Student: The target is the Mycoplasma PTS sugar transporter subunit IIB: MMKILLACSAGMSTSLLERSLNEHMKENGITGLAEAHDSGKAKQIFEDFDIVLLGPQVKFMLRDFQKLVGDKPVAVISPADYAMARADKVFEFAKEILKGGE

The starting antibody Fv, numbered sequentially along each chain, is: VH: QVQLQQSGAELVRPGTSVKVSCKASGYTFTDYMMQWIKQRPGQGLEWIGVIFAAVDYTDYNANFKGKATLTADKSSSIVYMQLSSLTSDDSAVYFCARTNVDRYYAMDYWGQGTTLTVSS VL: DVVMTQTPLSLPVSLGDQASISCSSSQSLVNSYGYNYLHWYLQKPGQSPKLLIYKASDRASGVPDRFSGSGSGTYFTLKISRVEAEDLGVYFCSQFLHSPSTFGGGTKLEIK

Modelled complex:
């Protein structure tokens, strides 16, 4: 099971990206979950997730998140993939990062 | 009360540049993208490009690369479109349109249009 | 680029008639999750376009229920059950599944 936390403002791209990630995993037979939350909520719930993906709007918070989560992966989604809700690219991004941290 | 107020009509000479503004109000500017659309008399609509100011993302129709440049001022909620090296083919009405990602990139509000006339 | 083809180009009607406008695309407008990125706009004379239908079939806020959209993939239809004078103008379909976003050529709804 792969659990992805999307941390950014409550923008429309995040909601579509959340839904699209969940449909991407379902359509490809992948057991997993994506949840989008604002950065404050994300700092409270990150323990329940395998990876934290930050929206580019909050990329300035990357070091704060890295300090908070320790060895848990944190990365920033590219502006293009975020803006266009490219779930397939965001999922592969998360998957590659999780492979690297095995 | 979402409003997109565009700058006024422009009459300019060929070879010059113009900068059209689109001021947004009545919503959280950084939550939406903005598209720009060209309409020539008796012709349909043509997509120029899109800007997502919150993440510094832009994308352009290949026909407008080098012609159009989209920028934004987040603090004033204004999007700008600069058109360079103007020719008579650039004479048109130009619209900005707010883009709703959750409605699959539908343009849910449009500015009133800015008429550009390029004459020698 | 995705080519959007509207038919008819001109649609003369009497008030109260049903009207039907078709839009076809050179590529599928449904994503792998079943969502259609096809939208309809109405531009009345001297005005900016206004969003009428999004996601092929969802009415925008304030749009009367006499407007309905249907279709999926490459063929879409906009229907007006009883045409009123305020419905006259040019209808455009558009897509933004594929960049660049592209538009149909327009259908002018006008009184006979």
């Amino acid at each position: 099971m792969m659990k992805i936390l999307l941390a950014c403002s409550a923008g429309m791209s995040t909601s579509l990206l959340e839904r699209s990630l969940n449909e991407h995993m379902k359509e490809n037979g992948i057991t997993g979950l994506a949840e989008a939350h604002d950065s404050g909520k994300a700092k409270q719930i990150f323990e329940d997730f395998d990876i934290v993906l930050l929206g580019p709007q909050v990329k300035f918070m990357l070091r704060d998140f890295q300090k908070l989560v320790g060895d848990k992966p944190v990365a920033v989604i590219s502006p293009a993939d975020y803006a266009m809700a490219r779930a397939d690219k965001v999922f592969e991004f998360a998957k590659e990062i999780l492979k690297g941290g095995e | 009360q979402v409003q997109l107020q565009q700058s006024g009509a422009e009459l300019v000479r060929p070879g010059t540049s113009v900068k059209v503004s689109c001021k947004a109000s009545g919503y959280t500017f950084t939550d939406y993208m903005m598209q720009w659309i060209k309409q020539r008399p008796g012709q349909g609509l043509e997509w120029i490009g899109v800007i997502f100011a919150a993440v510094d993302y832009t994308d352009y129709n290949a026909n407008f690369k080098g012609k159009a440049t989209l920028t934004a001022d987040k603090s004033s909620s204004i999007v700008y479109m600069q058109l360079s090296s103007l020719t008579s083919d650039d004479s048109a009405v130009y619209f900005c349109a707010r883009t709703n990602v959750d409605r699959y990139y539908a343009m849910d509000y449009w500015g009133q249009g800015t008429t550009l006339t390029v004459s020698s | 680029d995705v080519v959007m083809t509207q038919t008819p180009l001109s649609l003369p009607v009497s008030l109260g008639d049903q009207a039907s406008i078709s839009c076809s695309s050179s590529q599928s407008l449904v994503n792998s999750y079943g969502y259609n990125y096809l939208h309809w706009y109405l531009q009345k004379p001297g005005q900016s376009p206004k969003l009428l239908i999004y996601k092929a079939s969802d009415r925008a806020s304030g749009v009367p229920d006499r407007f309905s959209g249907s279709g999926s993939g490459t063929y879409f239809t906009l229907k007006i059950s009883r045409v009123e004078a305020e419905d006259l103008g040019v209808y455009f379909c558009s897509q933004f599944l594929h960049s660049p976003s592209t538009f149909g050529g327009g259908t002018k709804l006008e009184i006979k």

Tutor: Every structure, gain, loss and neutral effect here is computed, not measured.

Student: Does the variant with heavy-chain Y32W, F52G and V55P enhance binding?

Tutor: No, it greatly reduces predicted binding. Originally, heavy-chain Y32 rests on target M12, F52 on target Y82 and A83, and V55 on target P56, Q57, P79 and Y82. The variant cannot be placed reliably. Glycine removes a ring and proline constrains the backbone, but no single cause stands out.

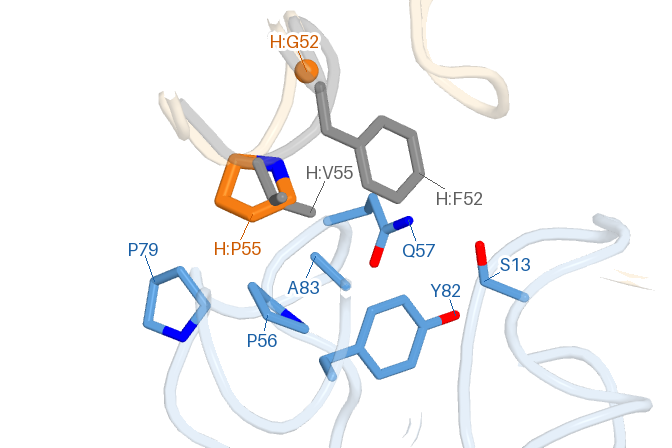
Heavy-chain V55P and F52G, with old side chains gray and new ones orange, near target P56, Q57, Y82 and A83 in blue. The close-ups each come from a single predicted structure, whose polar contacts are dashed; the text follows the consensus of the predictions, so the two can differ.

Student: Does the antibody attach better after heavy-chain F52Y and Y104V?

Tutor: No, it is predicted to attach about as before, so the starting design remains the template. Heavy-chain Y52 keeps the ring contacts with target Y82 and A83, while the smaller V104 only grazes target L16, which tyrosine covers.

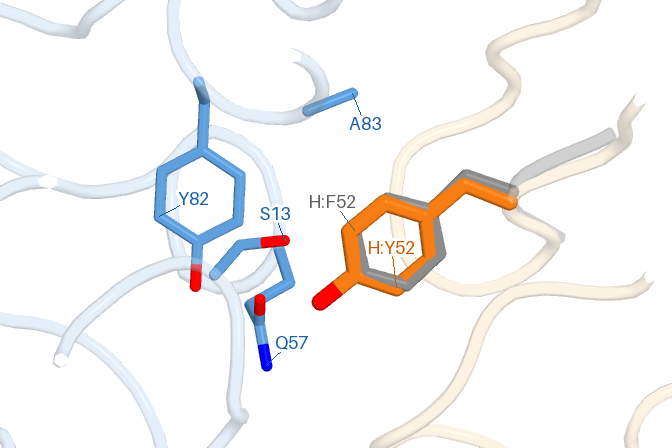
Heavy-chain F52Y beside target Y82 and A83.

Student: Is binding lost with heavy-chain V101R and Y105F plus light-chain F96Y?

Tutor: No, a gain is predicted, and this becomes the template. Heavy-chain V101R trades packing against target M12, S13 and L16 for hydrogen bonds to the backbone of target S13, Y82 and A83. Arginine's reach and multiple donors suit backbone carbonyls. Heavy-chain F105 loses tyrosine's bonds to the target backbone at A83 and M84 but still lies against L16 and M84. Light-chain position 96 stays on target M84. Arginine plausibly helps, though its effect is not isolated.

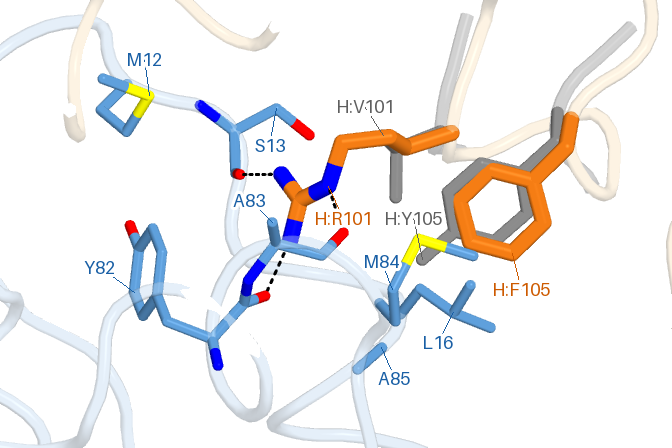
Heavy-chain V101R and Y105F among target S13, L16, Y82, A83 and M84.

Student: Does heavy-chain T58I with light-chain S32L enhance binding?

Tutor: Yes, it enhances predicted binding, and both mutations join the template. Neither new side chain touches the target consistently, and the serine's faint contact with target E27 disappears. The benefit may be indirect: heavy-chain Y104 gains a hydrogen bond to target R19, while light-chain Y33 and Y35 reach target A87 and L16, respectively.

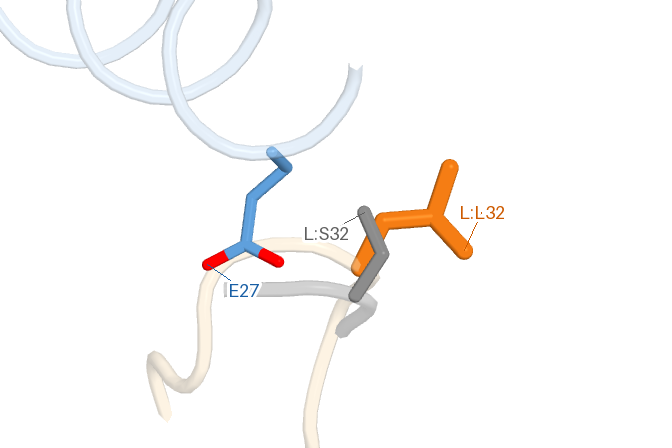
Light-chain S32L near target E27.

Student: Does the antibody attach better after heavy-chain D31S, V55W and Y104M?

Tutor: No, it is predicted to attach far less well. No dependable bound structure emerges. Tryptophan may crowd valine's place against target P56, Q57 and Y82, and methionine is a poor substitute for the tyrosine bonding to target R19. Heavy-chain D31 has little contact to lose.

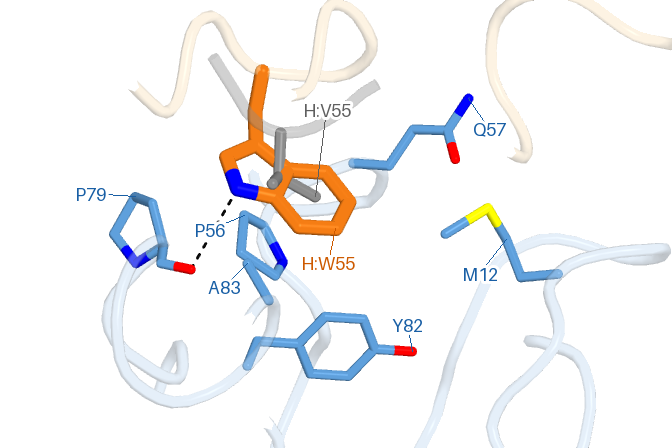
Heavy-chain V55W beside target P56, Q57, P79 and Y82.

Student: Is binding lost with heavy-chain Y57F, Y104R and F105N?

Tutor: Yes, predicted binding declines sharply. Heavy-chain Y57F loses target M84, and Y104R replaces a hydrogen-bond partner of target R19 with a like charge. Heavy-chain F105N gives up the ring covering target L16 and M84 and merely brushes M84. Lost nonpolar contact and charge repulsion could both contribute.

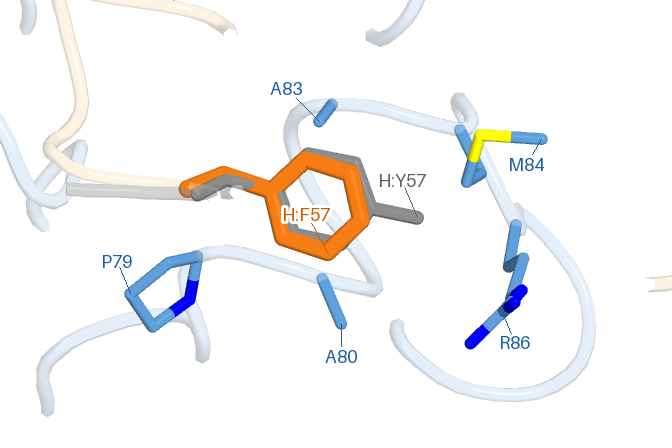
Heavy-chain Y57F near target P79, A80, A83 and M84.

Student: Does the variant with heavy-chain Y57V and R101W plus light-chain Y35L enhance binding?

Tutor: No, it reduces modelled binding severely. Its position on the target is uncertain, so only the old contacts offer clues. The mutations remove the heavy-chain ring spanning target P79, A80, A83 and M84, the arginine bonded to the target backbone, and a light-chain ring against target L16.

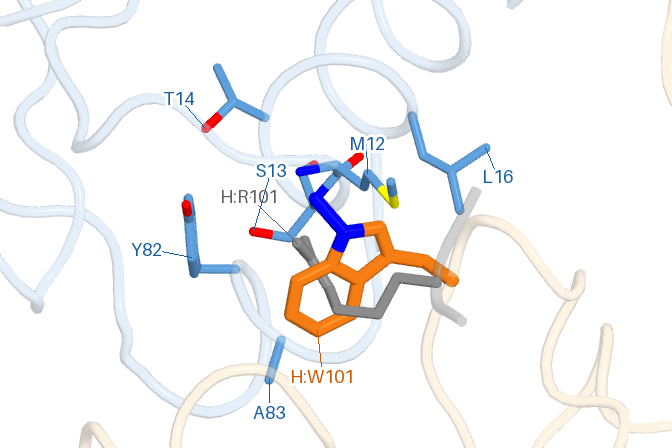
Heavy-chain R101W among target S13, L16, Y82 and A83.

Student: Does the antibody attach better after heavy-chain D102H and F105N?

Tutor: No, predicted attachment is much weaker. Heavy-chain D102 hydrogen-bonds to target S13, S15 and the L16 backbone, a cluster of donors suited to a carboxylate. Histidine bonds to the target M12 backbone instead. Heavy-chain N105 again abandons most of the nonpolar contact, and heavy-chain Y104 loses target L16 and R19.

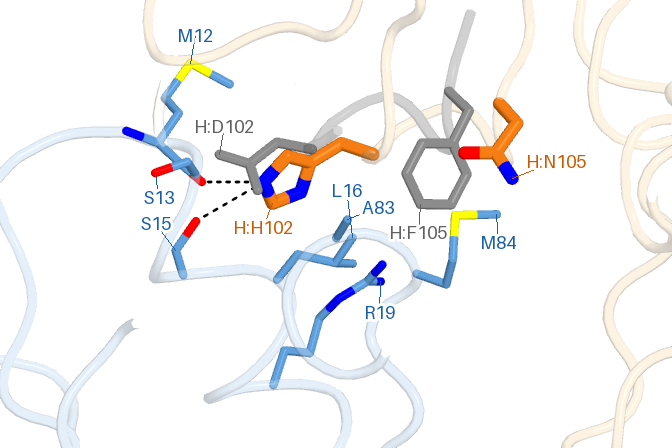
Heavy-chain D102H and F105N near target M12, S13, S15, L16 and M84.

Student: Is binding lost with light-chain Y33N and Y96F?

Tutor: No, predicted binding is preserved, and the template stays. Light-chain Y33 lies across target S20, E23, H24 and A87 and hydrogen-bonds to H24. Asparagine reaches only target S20, but a new hydrogen bond there may compensate. Either ring at light-chain position 96 meets target M84.

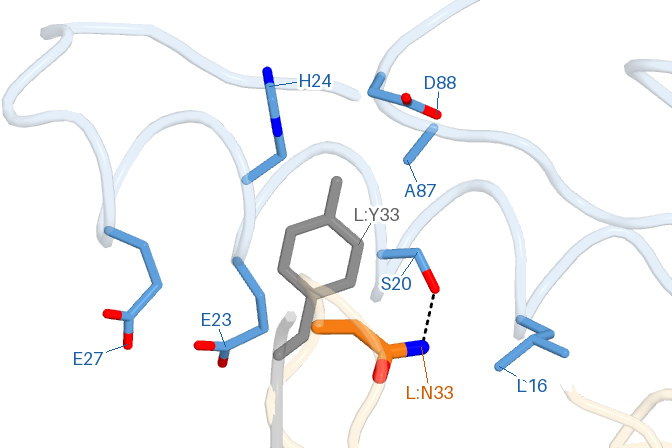
Light-chain Y33N beside target S20, E23, H24 and A87.

Student: Does heavy-chain Y104E with light-chain Y37F enhance binding?

Tutor: Yes, computed binding improves, making this the template. Heavy-chain Y104E exchanges packing on target L16 and a hydrogen bond to R19 for a salt bridge with that arginine. Light-chain F37, lacking the hydroxyl, settles against target L16, which tyrosine only skims. The pair seems to divide the work, matching charge to charge and a nonpolar ring to leucine.

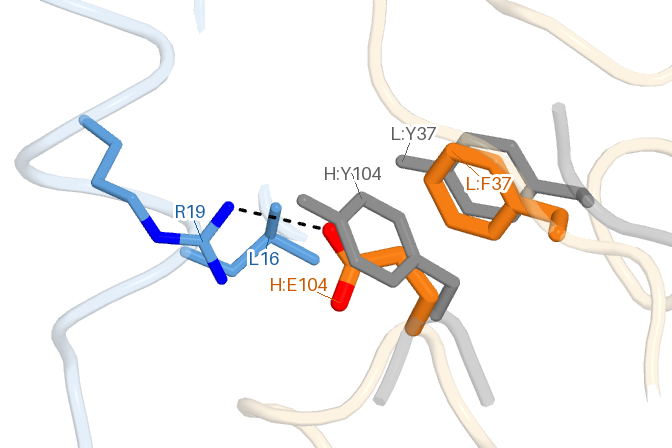
Heavy-chain Y104E and light-chain Y37F with target L16 and R19.

Student: Does the antibody attach better after heavy-chain M33Q and Y57W plus light-chain Y33F?

Tutor: No, it is expected to attach far less well. Heavy-chain Q33 turns a marginal contact into a hydrogen bond to the target A83 backbone, but heavy-chain R101 loses its own bond there. Heavy-chain W57 no longer covers target P79, and light-chain F33 keeps its packing but cannot bond to target H24. These effects cannot be separated.

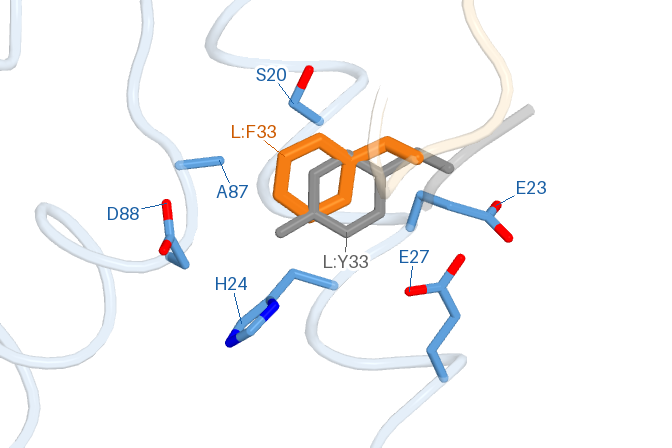
Light-chain Y33F near target S20, H24, A87 and D88.

Student: Is binding lost with heavy-chain D31N and A54K?

Tutor: Yes, predicted binding declines. Both original residues hardly reach the target. Heavy-chain N31 now bonds to the target G11 backbone and touches M12, while heavy-chain K54 lies against target M12 and Q57. Contact increases, so it does not explain the decline.

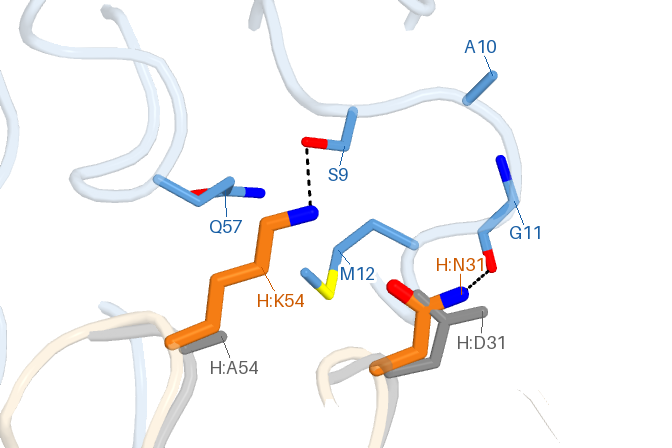
Heavy-chain D31N and A54K near target G11, M12 and Q57.

Student: Does the variant with heavy-chain T30N and E104D enhance binding?

Tutor: No, it greatly reduces computed binding. Heavy-chain position 30 grazes target M12 either way, and the shorter D104 retains the salt bridge to target R19. Light-chain Y35 loses target S20, but the contacts do little to explain so large a drop.

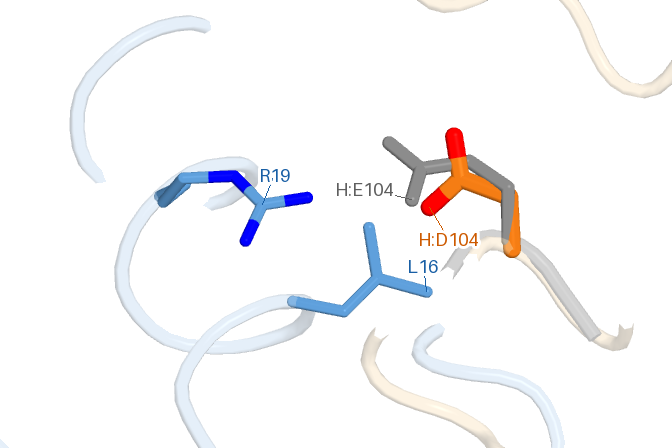
Heavy-chain E104D beside target L16 and R19.

Student: Does the antibody attach better after heavy-chain D102Q and E104D?

Tutor: No, modelled attachment is far weaker. Neutral heavy-chain Q102 loses aspartate's hydrogen bonds to target S13, S15, L16 and R19 and, like histidine, turns to the target M12 backbone. This time heavy-chain D104 has no lasting contact, so both acidic anchors are gone, which probably explains the loss.

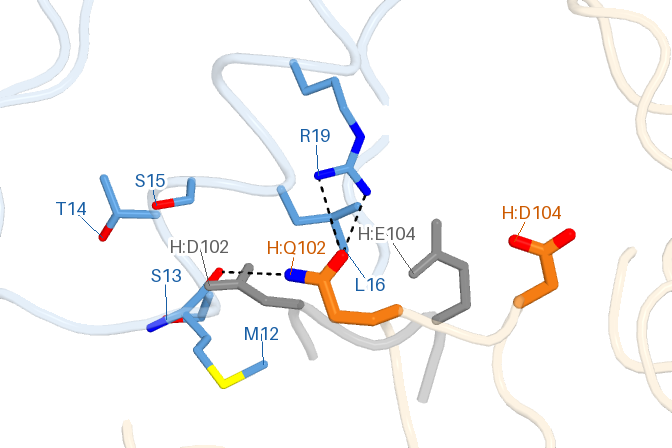
Heavy-chain D102Q and E104D near target M12, S13, S15 and R19.

Student: Is binding lost with heavy-chain A54L and D102E?

Tutor: Yes, a decline is predicted. Heavy-chain L54 makes fuller contact with target Q57 than alanine does. Heavy-chain E102 keeps the charge and the bonds to target L16 and R19, but loses those to S13 and S15. Side-chain length therefore seems to matter, although the leucine may share the blame.

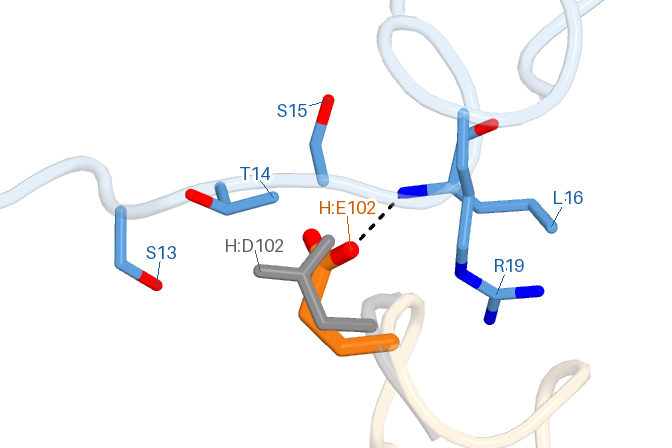
Heavy-chain D102E among target S13, S15, L16 and R19.

Student: Does heavy-chain V55M with light-chain Y96W enhance binding?

Tutor: No, predicted binding is essentially unaltered, and neither mutation is kept. Flexible heavy-chain M55 retains target P56, P79 and Y82 while swapping Q57 for A83. Light-chain W96 rests on target M84, as the smaller rings do.

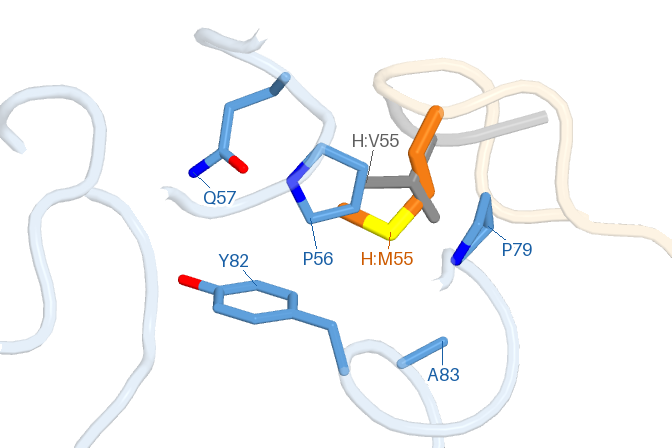
Heavy-chain V55M beside target P56, Q57, P79, Y82 and A83.

Student: Which design is best overall?

Tutor: It carries heavy-chain T58I, V101R, Y104E and Y105F with light-chain S32L, Y37F and F96Y. Its interface is confidently modelled, and its predicted binding is far better than at the start. The sequence is: VH: QVQLQQSGAELVRPGTSVKVSCKASGYTFTDYMMQWIKQRPGQGLEWIGVIFAAVDYIDYNANFKGKATLTADKSSSIVYMQLSSLTSDDSAVYFCARTNRDREFAMDYWGQGTTLTVSS VL: DVVMTQTPLSLPVSLGDQASISCSSSQSLVNLYGYNFLHWYLQKPGQSPKLLIYKASDRASGVPDRFSGSGSGTYFTLKISRVEAEDLGVYFCSQYLHSPSTFGGGTKLEIK

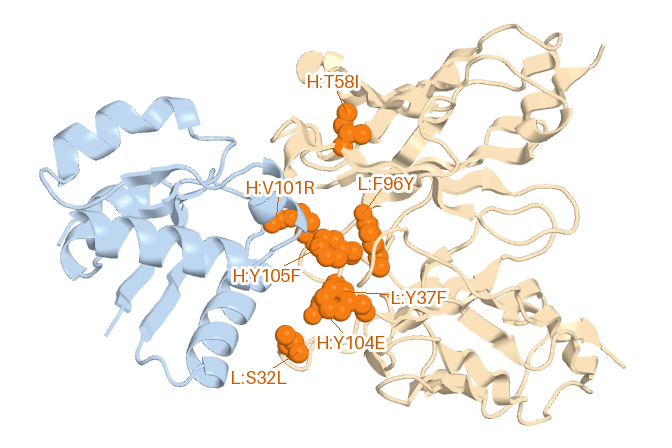
The final complex, with the target pale blue, the antibody pale orange and side chains that differ from the start as orange spheres.

Student: What does this target want from a binder?

Tutor: The predictions favor a polar center on the third heavy-chain loop: R101 bonding to the target backbone at S13, Y82 and A83, a short acidic D102 for target S13 and S15, and E104 for target R19.

Around it, they favor nonpolar and aromatic cover. Heavy-chain F52, V55 and Y57 together span target P56, P79, Y82 and A83. Heavy-chain F105 and light-chain Y35 and F37 surround target L16, and F105 also meets target M84. Light-chain position 96 appears to accept phenylalanine, tyrosine or tryptophan. Heavy-chain I58 and light-chain L32 are favored as a pair, perhaps indirectly.

They disfavor variants that replace heavy-chain Y57 or D102, shorten E104, make F105 small and polar, enlarge A54, or put proline or tryptophan at position 55. Each warning is an inference, because those mutations always appear alongside others.